# Changing a nanobody against a Cellulomonas PTS EIIB protein

The starting design is a nanobody (VHH) modelled against a PTS EIIB type-1 domain-containing protein from Cellulomonas.

Target sequence: MDRDRGRGAVPRAARGTARGGGGGDVNDPGVSDEEIARALVALVGGVGNIEAVTSCAVRVRFVLRDFGAVDEDGVRGVPGVVMVARQAGQFQVVLGGRAIPVLRAVRGVLGA

Starting nanobody: EVQLVESGGGLVQAGGSLRLSCVASGITISGRMMAWYRQPPGNERDWVATIYGESTKYADSVKGRFTVSRDNAKNTLYLQMNSLEPEDTATYYCWDTRDDIWGQGTLVTVSS

Computed backbone of the complex, before any changes:
């Protein structure tokens, strides 16, 4: 029986980006920033629950209307997410070096 | 037109195994982030596992016992559940993160 012990592999981008390392870490370039962004928006309670989104070099930070709508465990299950935190009135998602491109994708999902 | 249909639930004794299926129509699950959730009786829906490409992540409570996989040719997501415990009793749902679509669920009952 082949068991995953919490170190799942991540998908690869089909082209255009050289891979820097093996699969299974949060910086795997095969995982789409847009796919991460759509999952995060849904898991923090949807577009209507997001008041603001910002980032630093390694975190995407959400200001939310209702923090009770957040599915924290689901967020931890998103490929690329290292950990989550509630700090400074924000729900923060640690994405490492992907934080800025994921923020841009989140803003794309929100920009309608 | 987009549907996810779970099946494979039933009554099983503790220590037993079940495999759940989630058949998708109206979308192609290849390249999508898909997840399994479960809702124990009288409780909120809990995250179980997420798959994107070959990347998988699991909730701590199911690591080493459950395996998520998919068959892209059959457009079907699977959850193999081994070493079942009474606390695994729940209705199990599959989730398409991109379109925020849920199946109707399949009930798993684990008797002691």
């Amino acid at each position: 029986m082949d068991r995953d012990r919490g170190r799942g592999a991540v998908p690869r981008a089909a082209r255009g980006t050289a891979r820097g390392g093996g699969g299974g870490d949060v910086n795997d370039p095969g995982v789409s920033d847009e796919e991460i962004a759509r999952a995060l928006v849904a898991l923090v309670g949807g577009v209507g629950n997001i008041e603001a989104v910002t980032s630093c070099a390694v975190r995407v930070r959400f200001v939310l209307r209702d923090f009770g709508a957040v599915d924290e465990d689901g967020v931890r299950g998103v490929p690329g997410v290292v950990m989550v935190a509630r700090q400074a009135g924000q729900f923060q998602v640690v994405l490492g070096g992907r934080a800025i491109p994921v923020l841009r994708a989140v803003r794309g999902v929100l920009g309608a | 037109e987009v549907q996810l249909v779970e099946s494979g639930g039933g009554l099983v004794q503790a220590g037993g195994s079940l495999r759940l299926s989630c058949v998708a129509s109206g979308i192609t699950i290849s390249g999508r982030m898909m997840a399994w959730y479960r809702q124990p009786p009288g409780n909120e829906r809990d995250w179980v596992a997420t798959i994107y490409g070959e990347s998988t992540k699991y909730a701590d409570s199911v690591k080493g016992r459950f395996t998520v996989s998919r068959d892209n040719a059959k457009n079907t997501l699977y959850l193999q559940m081994n070493s079942l415990e009474p606390e695994d009793t729940a209705t199990y749902y599959c989730w398409d993160t991109r379109d925020d679509i849920w199946g109707q669920g399949t009930l798993v009952t684990v008797s002691s």

All structures and outcomes here are computed, not measured. Residues are numbered sequentially along each chain, without an antibody numbering scheme.

The binder sits across two helical stretches and nearby loops. Its Met33 lies against target Glu35, Ala39, Val78 and Pro79, its Tyr52 meets target Val31 and Glu35, and its Lys57 hydrogen-bonds to the target backbone. From the framework, Tyr37 hydrogen-bonds to target Asp71 and Trp47 covers target Asp73, Gly74 and Gly77. In CDR3, Trp95 rests on target Ala42 and Leu43, while Arg98 pairs with target Glu35.

Each mutant is compared with the parent sequence, the best design up to that point.

## 1. T50D/S55L

In the binder's CDR2, Thr50 grazes target Gly77 and Pro79, and Ser55 brushes Pro79. Does T50D/S55L help, hurt or leave predicted binding alone?

Prediction: It hurts greatly. No reliable pose emerges. A carboxylate may be poorly accommodated against this uncharged patch, though either change could be responsible.

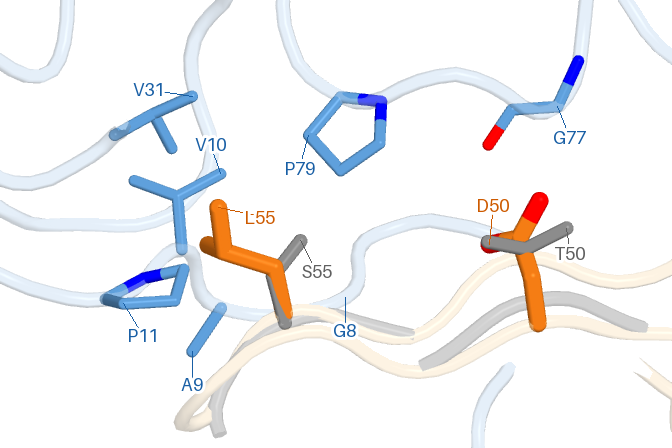
T50D/S55L near target Gly77 and Pro79, with old side chains gray, new ones orange and target residues blue. Throughout, dashed lines are the polar contacts of just the one model drawn; only those that persist from model to model count as bonds in the text.

## 2. S55Y/K57D

Binder Ser55 skims target Pro79. Binder Lys57 lies along target Gly77 and Val78 and hydrogen-bonds to the backbone of Arg76, Val78 and Val81. Does S55Y/K57D strengthen or weaken the modelled complex?

Prediction: It weakens it severely, leaving the binder's placement uncertain. Aspartate cannot donate hydrogen bonds to backbone carbonyls as lysine can, a plausible cause, although the tyrosine may contribute.

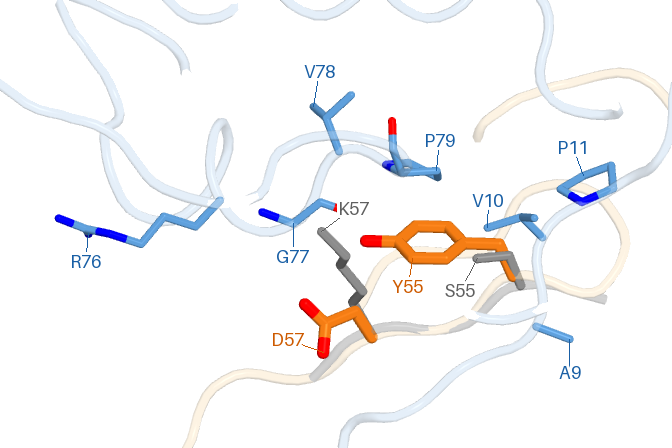
S55Y/K57D beside target Arg76, Gly77, Val78 and Pro79.

## 3. Y52E/G53S

Binder Tyr52 leans on target Val31 and Glu35, while neighbouring Gly53 has no lasting contact. Does Y52E/G53S hurt predicted binding?

Prediction: Yes, badly. The binder finds no dependable pose. Trading an aromatic ring for an acid near target Glu35 may cost packing and add repulsion, and serine could also constrain the loop.

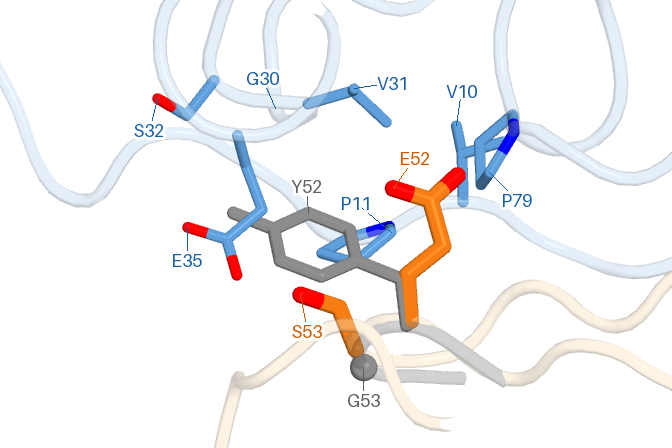
Y52E/G53S near target Val31 and Glu35.

## 4. E54R/R98H

Binder Glu54 makes no steady contact, and binder Arg98 forms a salt bridge with target Glu35. Is E54R/R98H expected to help, hurt or be neutral?

Prediction: It is about neutral, and the parent sequence stays. In a shifted pose, Arg54 remains unengaged, while His98 hydrogen-bonds to target Glu35 and touches Glu35 and Arg38. These contacts may make up for the salt bridge.

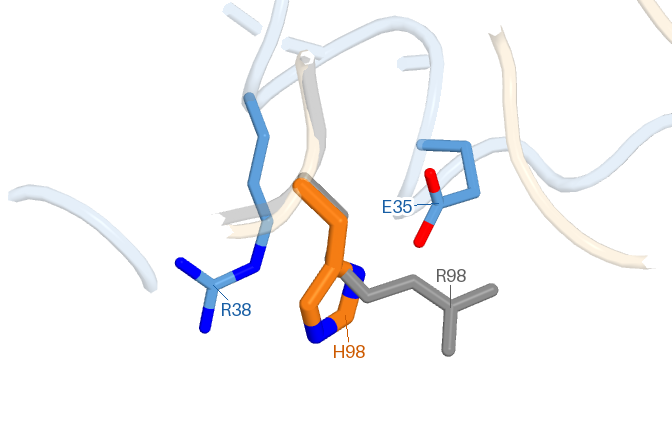
R98H with target Glu35 and Arg38.

## 5. S55P/Y58N

Binder Ser55 only brushes target Pro79, and binder Tyr58 has no regular partner. Does S55P/Y58N strengthen or weaken the modelled complex?

Prediction: It weakens it. Neither new residue engages the target. The binder shifts, gaining contacts with target Pro79 and Pro11 but losing Tyr37's packing against target Asp71 and Tyr52's against target Glu35. Proline may distort CDR2, though its effect is not isolated.

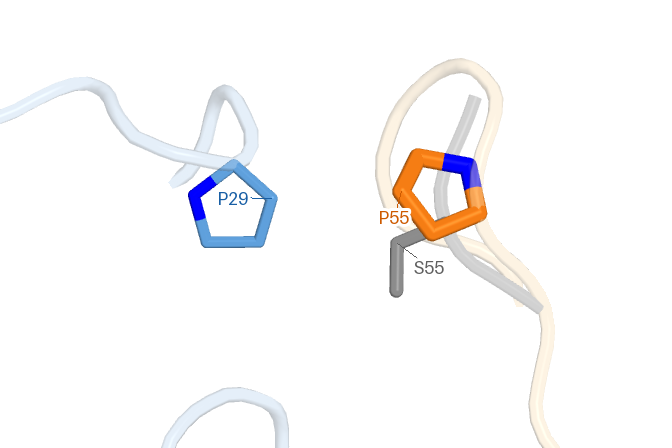
S55P with target Pro29.

## 6. Y52R/G53P

Binder Tyr52 rests against target Val31 and Glu35, and binder Gly53 stays clear. Does Y52R/G53P hurt predicted binding?

Prediction: Yes, it does. Arg52 meets target Pro79, and Pro53 reaches target Gly30 and Val31. However, binder Lys57 loses its hydrogen bonds to target Val78 and Val81, and binder Met33 leaves target Ala39. The new packing apparently fails to repay the displacement.

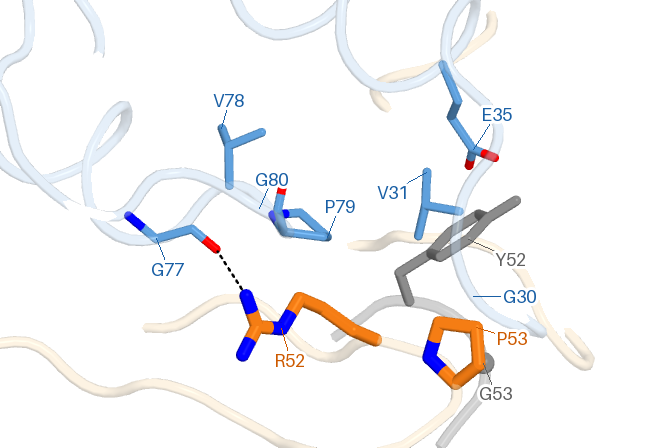
Y52R/G53P near target Gly30, Val31 and Pro79.

## 7. T50G

Binder Thr50 makes only glancing contact with target Gly77 and Pro79. Does T50G help, hurt or leave predicted binding alone?

Prediction: It hurts greatly, and no credible pose remains. Such light contact hardly explains the loss. Threonine's branched side chain may support the strand leading into CDR2, a role that glycine and the earlier aspartate would both fill poorly.

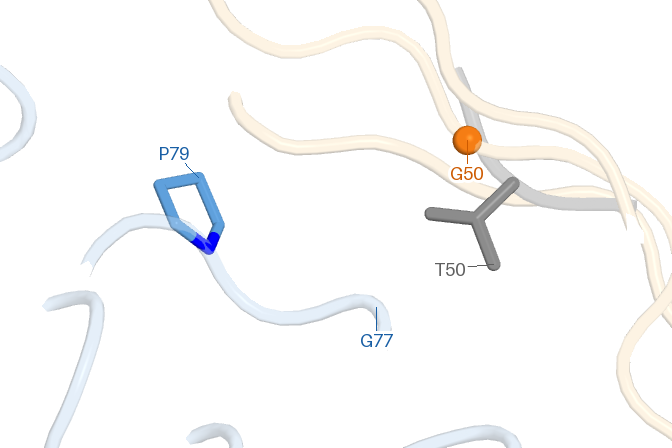
T50G beside target Gly77 and Pro79.

## 8. S55R/K57E

Binder Ser55 grazes target Pro79, while binder Lys57 bonds to the backbone of target Arg76, Val78 and Val81. Does S55R/K57E strengthen or weaken the modelled complex?

Prediction: It weakens it. Arg55 gains a salt bridge with target Asp28, but Glu57 merely touches target Gly77. As with aspartate at 57, the missing hydrogen-bond donor is a likely cost.

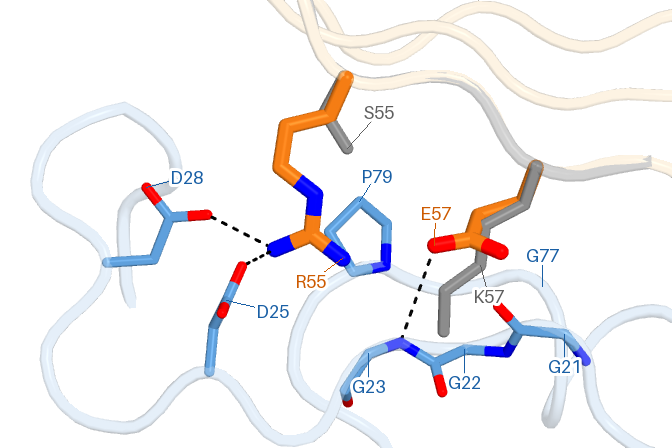
S55R/K57E with target Asp28 and Gly77.

## 9. R32K/Y58N

Arg32, in the binder's CDR1, just reaches target Glu35, and binder Tyr58 has no steady contact. Does R32K/Y58N hurt predicted binding?

Prediction: No, it is essentially unchanged, and the parent sequence stays. Lys32 still skims target Glu35, and Asn58 stays unengaged. Binder Arg98 moves its salt bridge from target Glu35 to Glu34, perhaps an even trade.

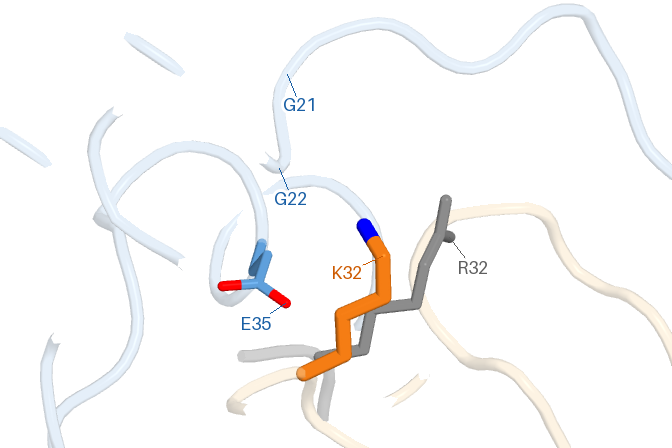
R32K near target Glu35.

## 10. M33I/E54S

Binder Met33 contacts target Glu35, Ala39, Val78 and Pro79, with a backbone hydrogen bond to Glu35. Binder Glu54 has no stable partner. Is M33I/E54S expected to help, hurt or be neutral?

Prediction: It helps, and this mutant becomes the parent sequence. Ile33 nestles against target Val31, Glu35 and Pro79 without the hydrogen bond, while Ser54 stays free. As the pose shifts, binder Thr50 settles on target Gly77, and binder Tyr52 leaves target Glu35, meets Pro79 and bonds to Val31's backbone. Compact isoleucine may fit better, or removing an acid may suit this acidic region; the two effects cannot be separated.

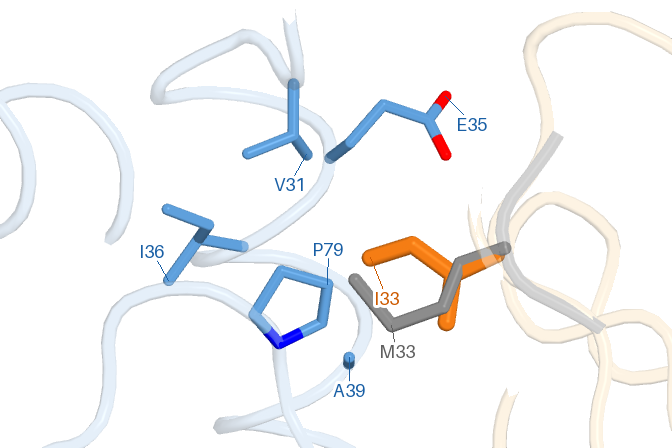
M33I among target Val31, Glu35, Ala39 and Pro79.

## 11. S55W

In the new parent sequence, binder Ser55 has no lasting target contact. Does S55W strengthen or weaken the modelled complex?

Prediction: It strengthens it, and the change is carried forward. Trp55 lies against target Pro29 and Pro79. Binder Tyr52 gives up its Val31 hydrogen bond and Pro79 contact, and binder Lys57 leaves target Gly77. The broad indole probably gains by covering the proline rings. Earlier leucine and tyrosine here came with other changes, so their own effects are unknown.

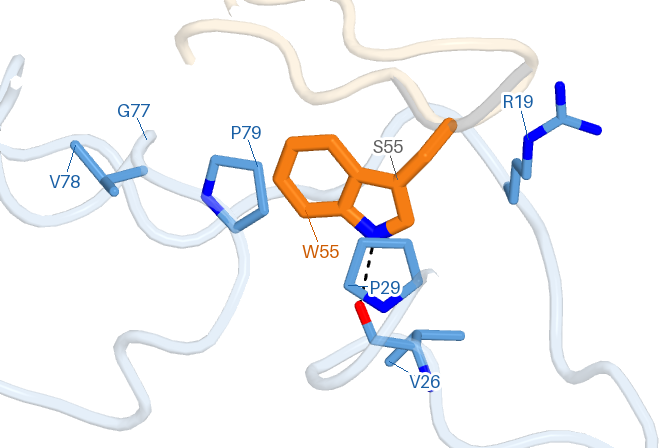
S55W with target Pro29 and Pro79.

## 12. D100Y

Asp100, in the binder's CDR3, lightly touches target Ala42. Does D100Y hurt predicted binding?

Prediction: Yes, it hurts. Tyr100 presses more closely on target Ala42, and the pose shifts. The added contact does not explain the decline, though aspartate may help shape CDR3.

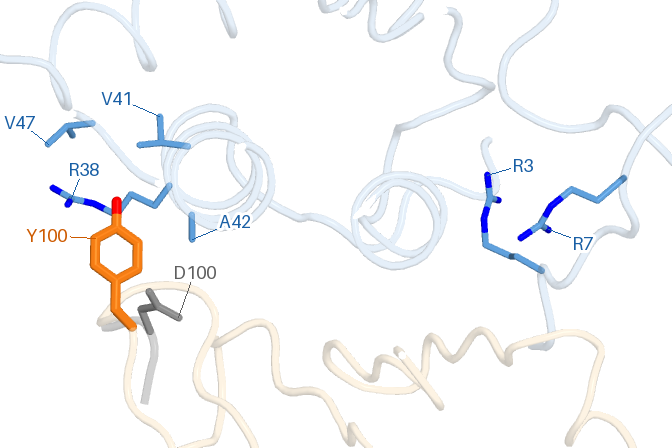
D100Y near target Arg38 and Ala42.

## 13. Y52R/D100Y

Binder Tyr52 now covers target Gly30 and Val31, and binder Asp100 grazes target Ala42. Does Y52R/D100Y help, hurt or leave predicted binding alone?

Prediction: It hurts greatly. Tyr100 again meets target Ala42. Arg52 touches target Val31 and forms a salt bridge with Glu35, while binder Arg98 loses its own bridge to that glutamate. Since D100Y alone costs less, Arg52 probably adds harm, perhaps by removing the ring and competing for Glu35.

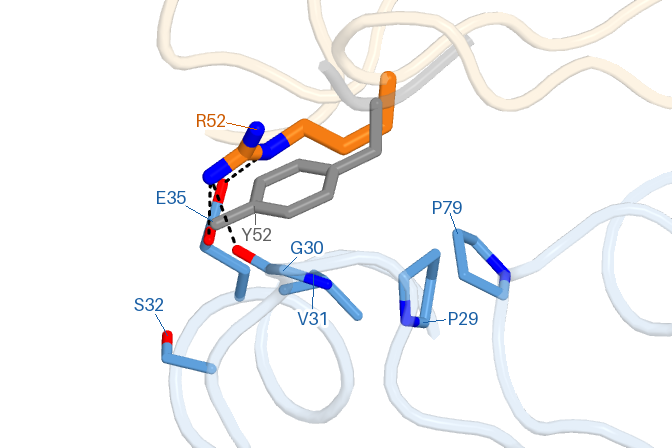
Y52R beside target Gly30, Val31 and Glu35.

## 14. R32K/A59N

Binder Arg32 skims target Glu35, and binder Ala59 has no regular contact. Does R32K/A59N strengthen or weaken the modelled complex?

Prediction: It weakens it. Lys32 still brushes target Glu35, Asn59 grazes target Asp73, and binder Arg98 gains a bridge to target Glu34. These contacts offer no clear cause. R32K was tolerated earlier, but with a different partner and parent sequence, so blame remains uncertain.

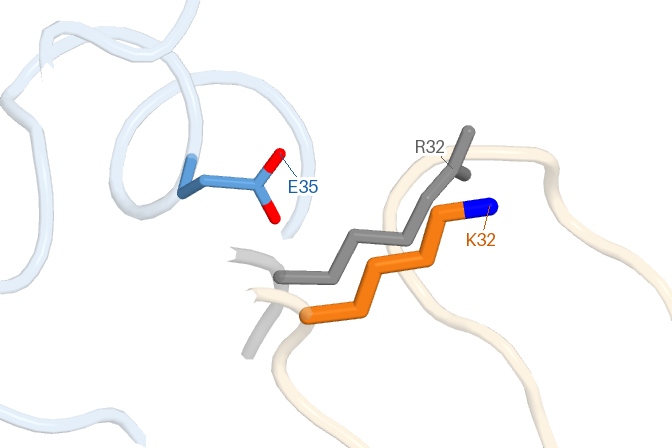
R32K with target Glu35.

## 15. K57N

In this parent sequence, binder Lys57 hydrogen-bonds to the backbone of target Arg76. Does K57N hurt predicted binding?

Prediction: No, it is about the same, and lysine is kept. Asn57 preserves the bond and touches target Gly77, while binder Trp55 adds target Val78. Together with the acidic substitutions, this suggests that donating a hydrogen bond matters more here than positive charge.

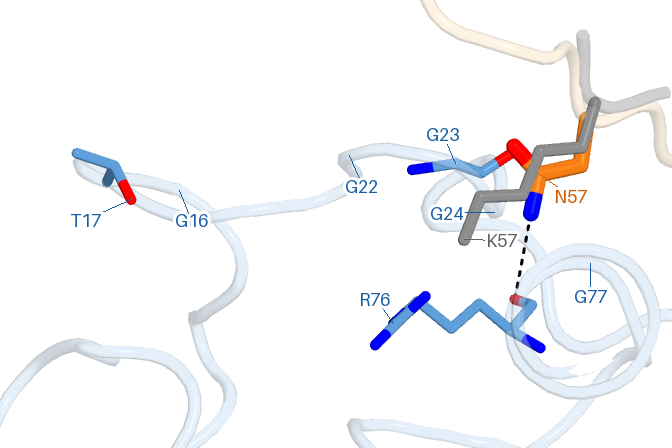
K57N beside target Arg76 and Gly77.

## 16. R32S

Binder Arg32 has only marginal contact with target Glu35. Is R32S expected to help, hurt or be neutral?

Prediction: It hurts. Ser32 remains at the fringe of target Glu35, but binder Tyr52 slips off target Gly30. Arginine may steady the neighbouring loops or offer longer-range attraction to the acidic helix.

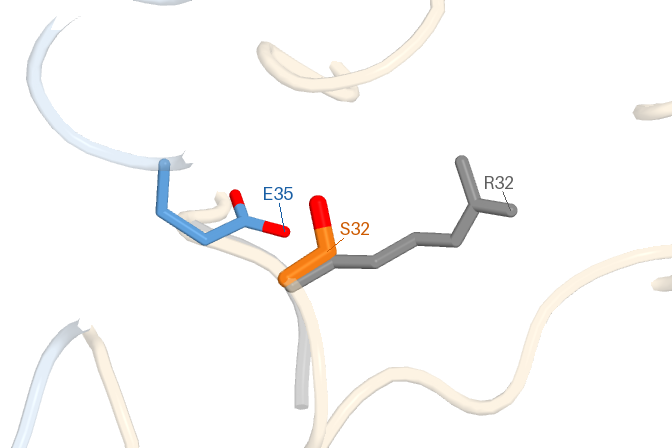
R32S near target Glu35.

## 17. D100E

Binder Asp100 brushes target Ala42. Does D100E strengthen or weaken the modelled complex?

Prediction: It weakens it severely. Glu100 sits more firmly against target Ala42, and the pose moves. Charge is conserved, so the result, like D100Y's, suggests that this position needs a short side chain. The contacts do not explain the size of the loss.

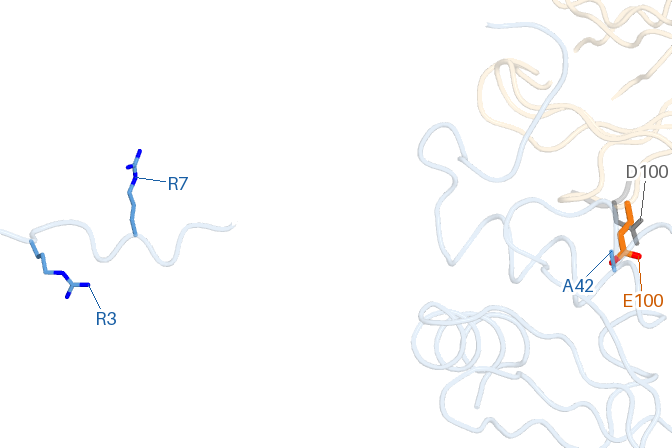
D100E near target Arg3, Arg7 and Ala42.

## What this target wants from a binder

The best design carries M33I/E54S/S55W. It is predicted to bind far better than the start, with a confidently modelled interface.

Final nanobody: EVQLVESGGGLVQAGGSLRLSCVASGITISGRIMAWYRQPPGNERDWVATIYGSWTKYADSVKGRFTVSRDNAKNTLYLQMNSLEPEDTATYYCWDTRDDIWGQGTLVTVSS

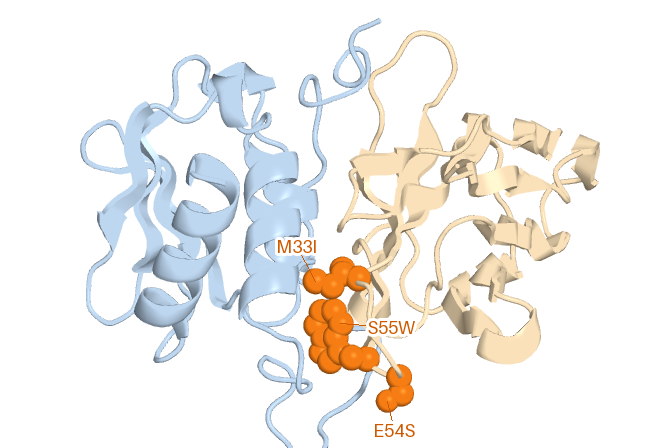
The final complex, with the target pale blue, the binder pale orange and side chains differing from the start as orange spheres.

The predictions favor nonpolar cover for the target's loops: binder Ile33 against Val31 and Pro79, Tyr52 over Gly30 and Val31, and Trp55 across Pro29 and Pro79. Trp55 is the only gain traced to a single change. Binder Ser54, which arrives with Ile33, ends with a backbone hydrogen bond to target Arg19.

They also favor keeping binder Thr50 against target Gly77, a hydrogen-bond donor such as lysine or asparagine at 57 for target Arg76's backbone, and arginine at 32. Binder Arg98 pairs with target Glu35 despite lying near target Arg38, and histidine is tolerated there in one combination. Binder Tyr37 at target Asp71, Trp47 at Asp73, Gly74 and Gly77, Trp95 at Ala42 and Leu43, and Thr97 at Ala39 complete the interface, but are never varied.

The predictions disfavor glycine at binder position 50, serine at 32 and larger side chains at 100. Acids at 50, 52 or 57 and arginine at 52 also look unfavorable, though they appear only in paired changes. An added contact or salt bridge does not by itself improve predicted binding.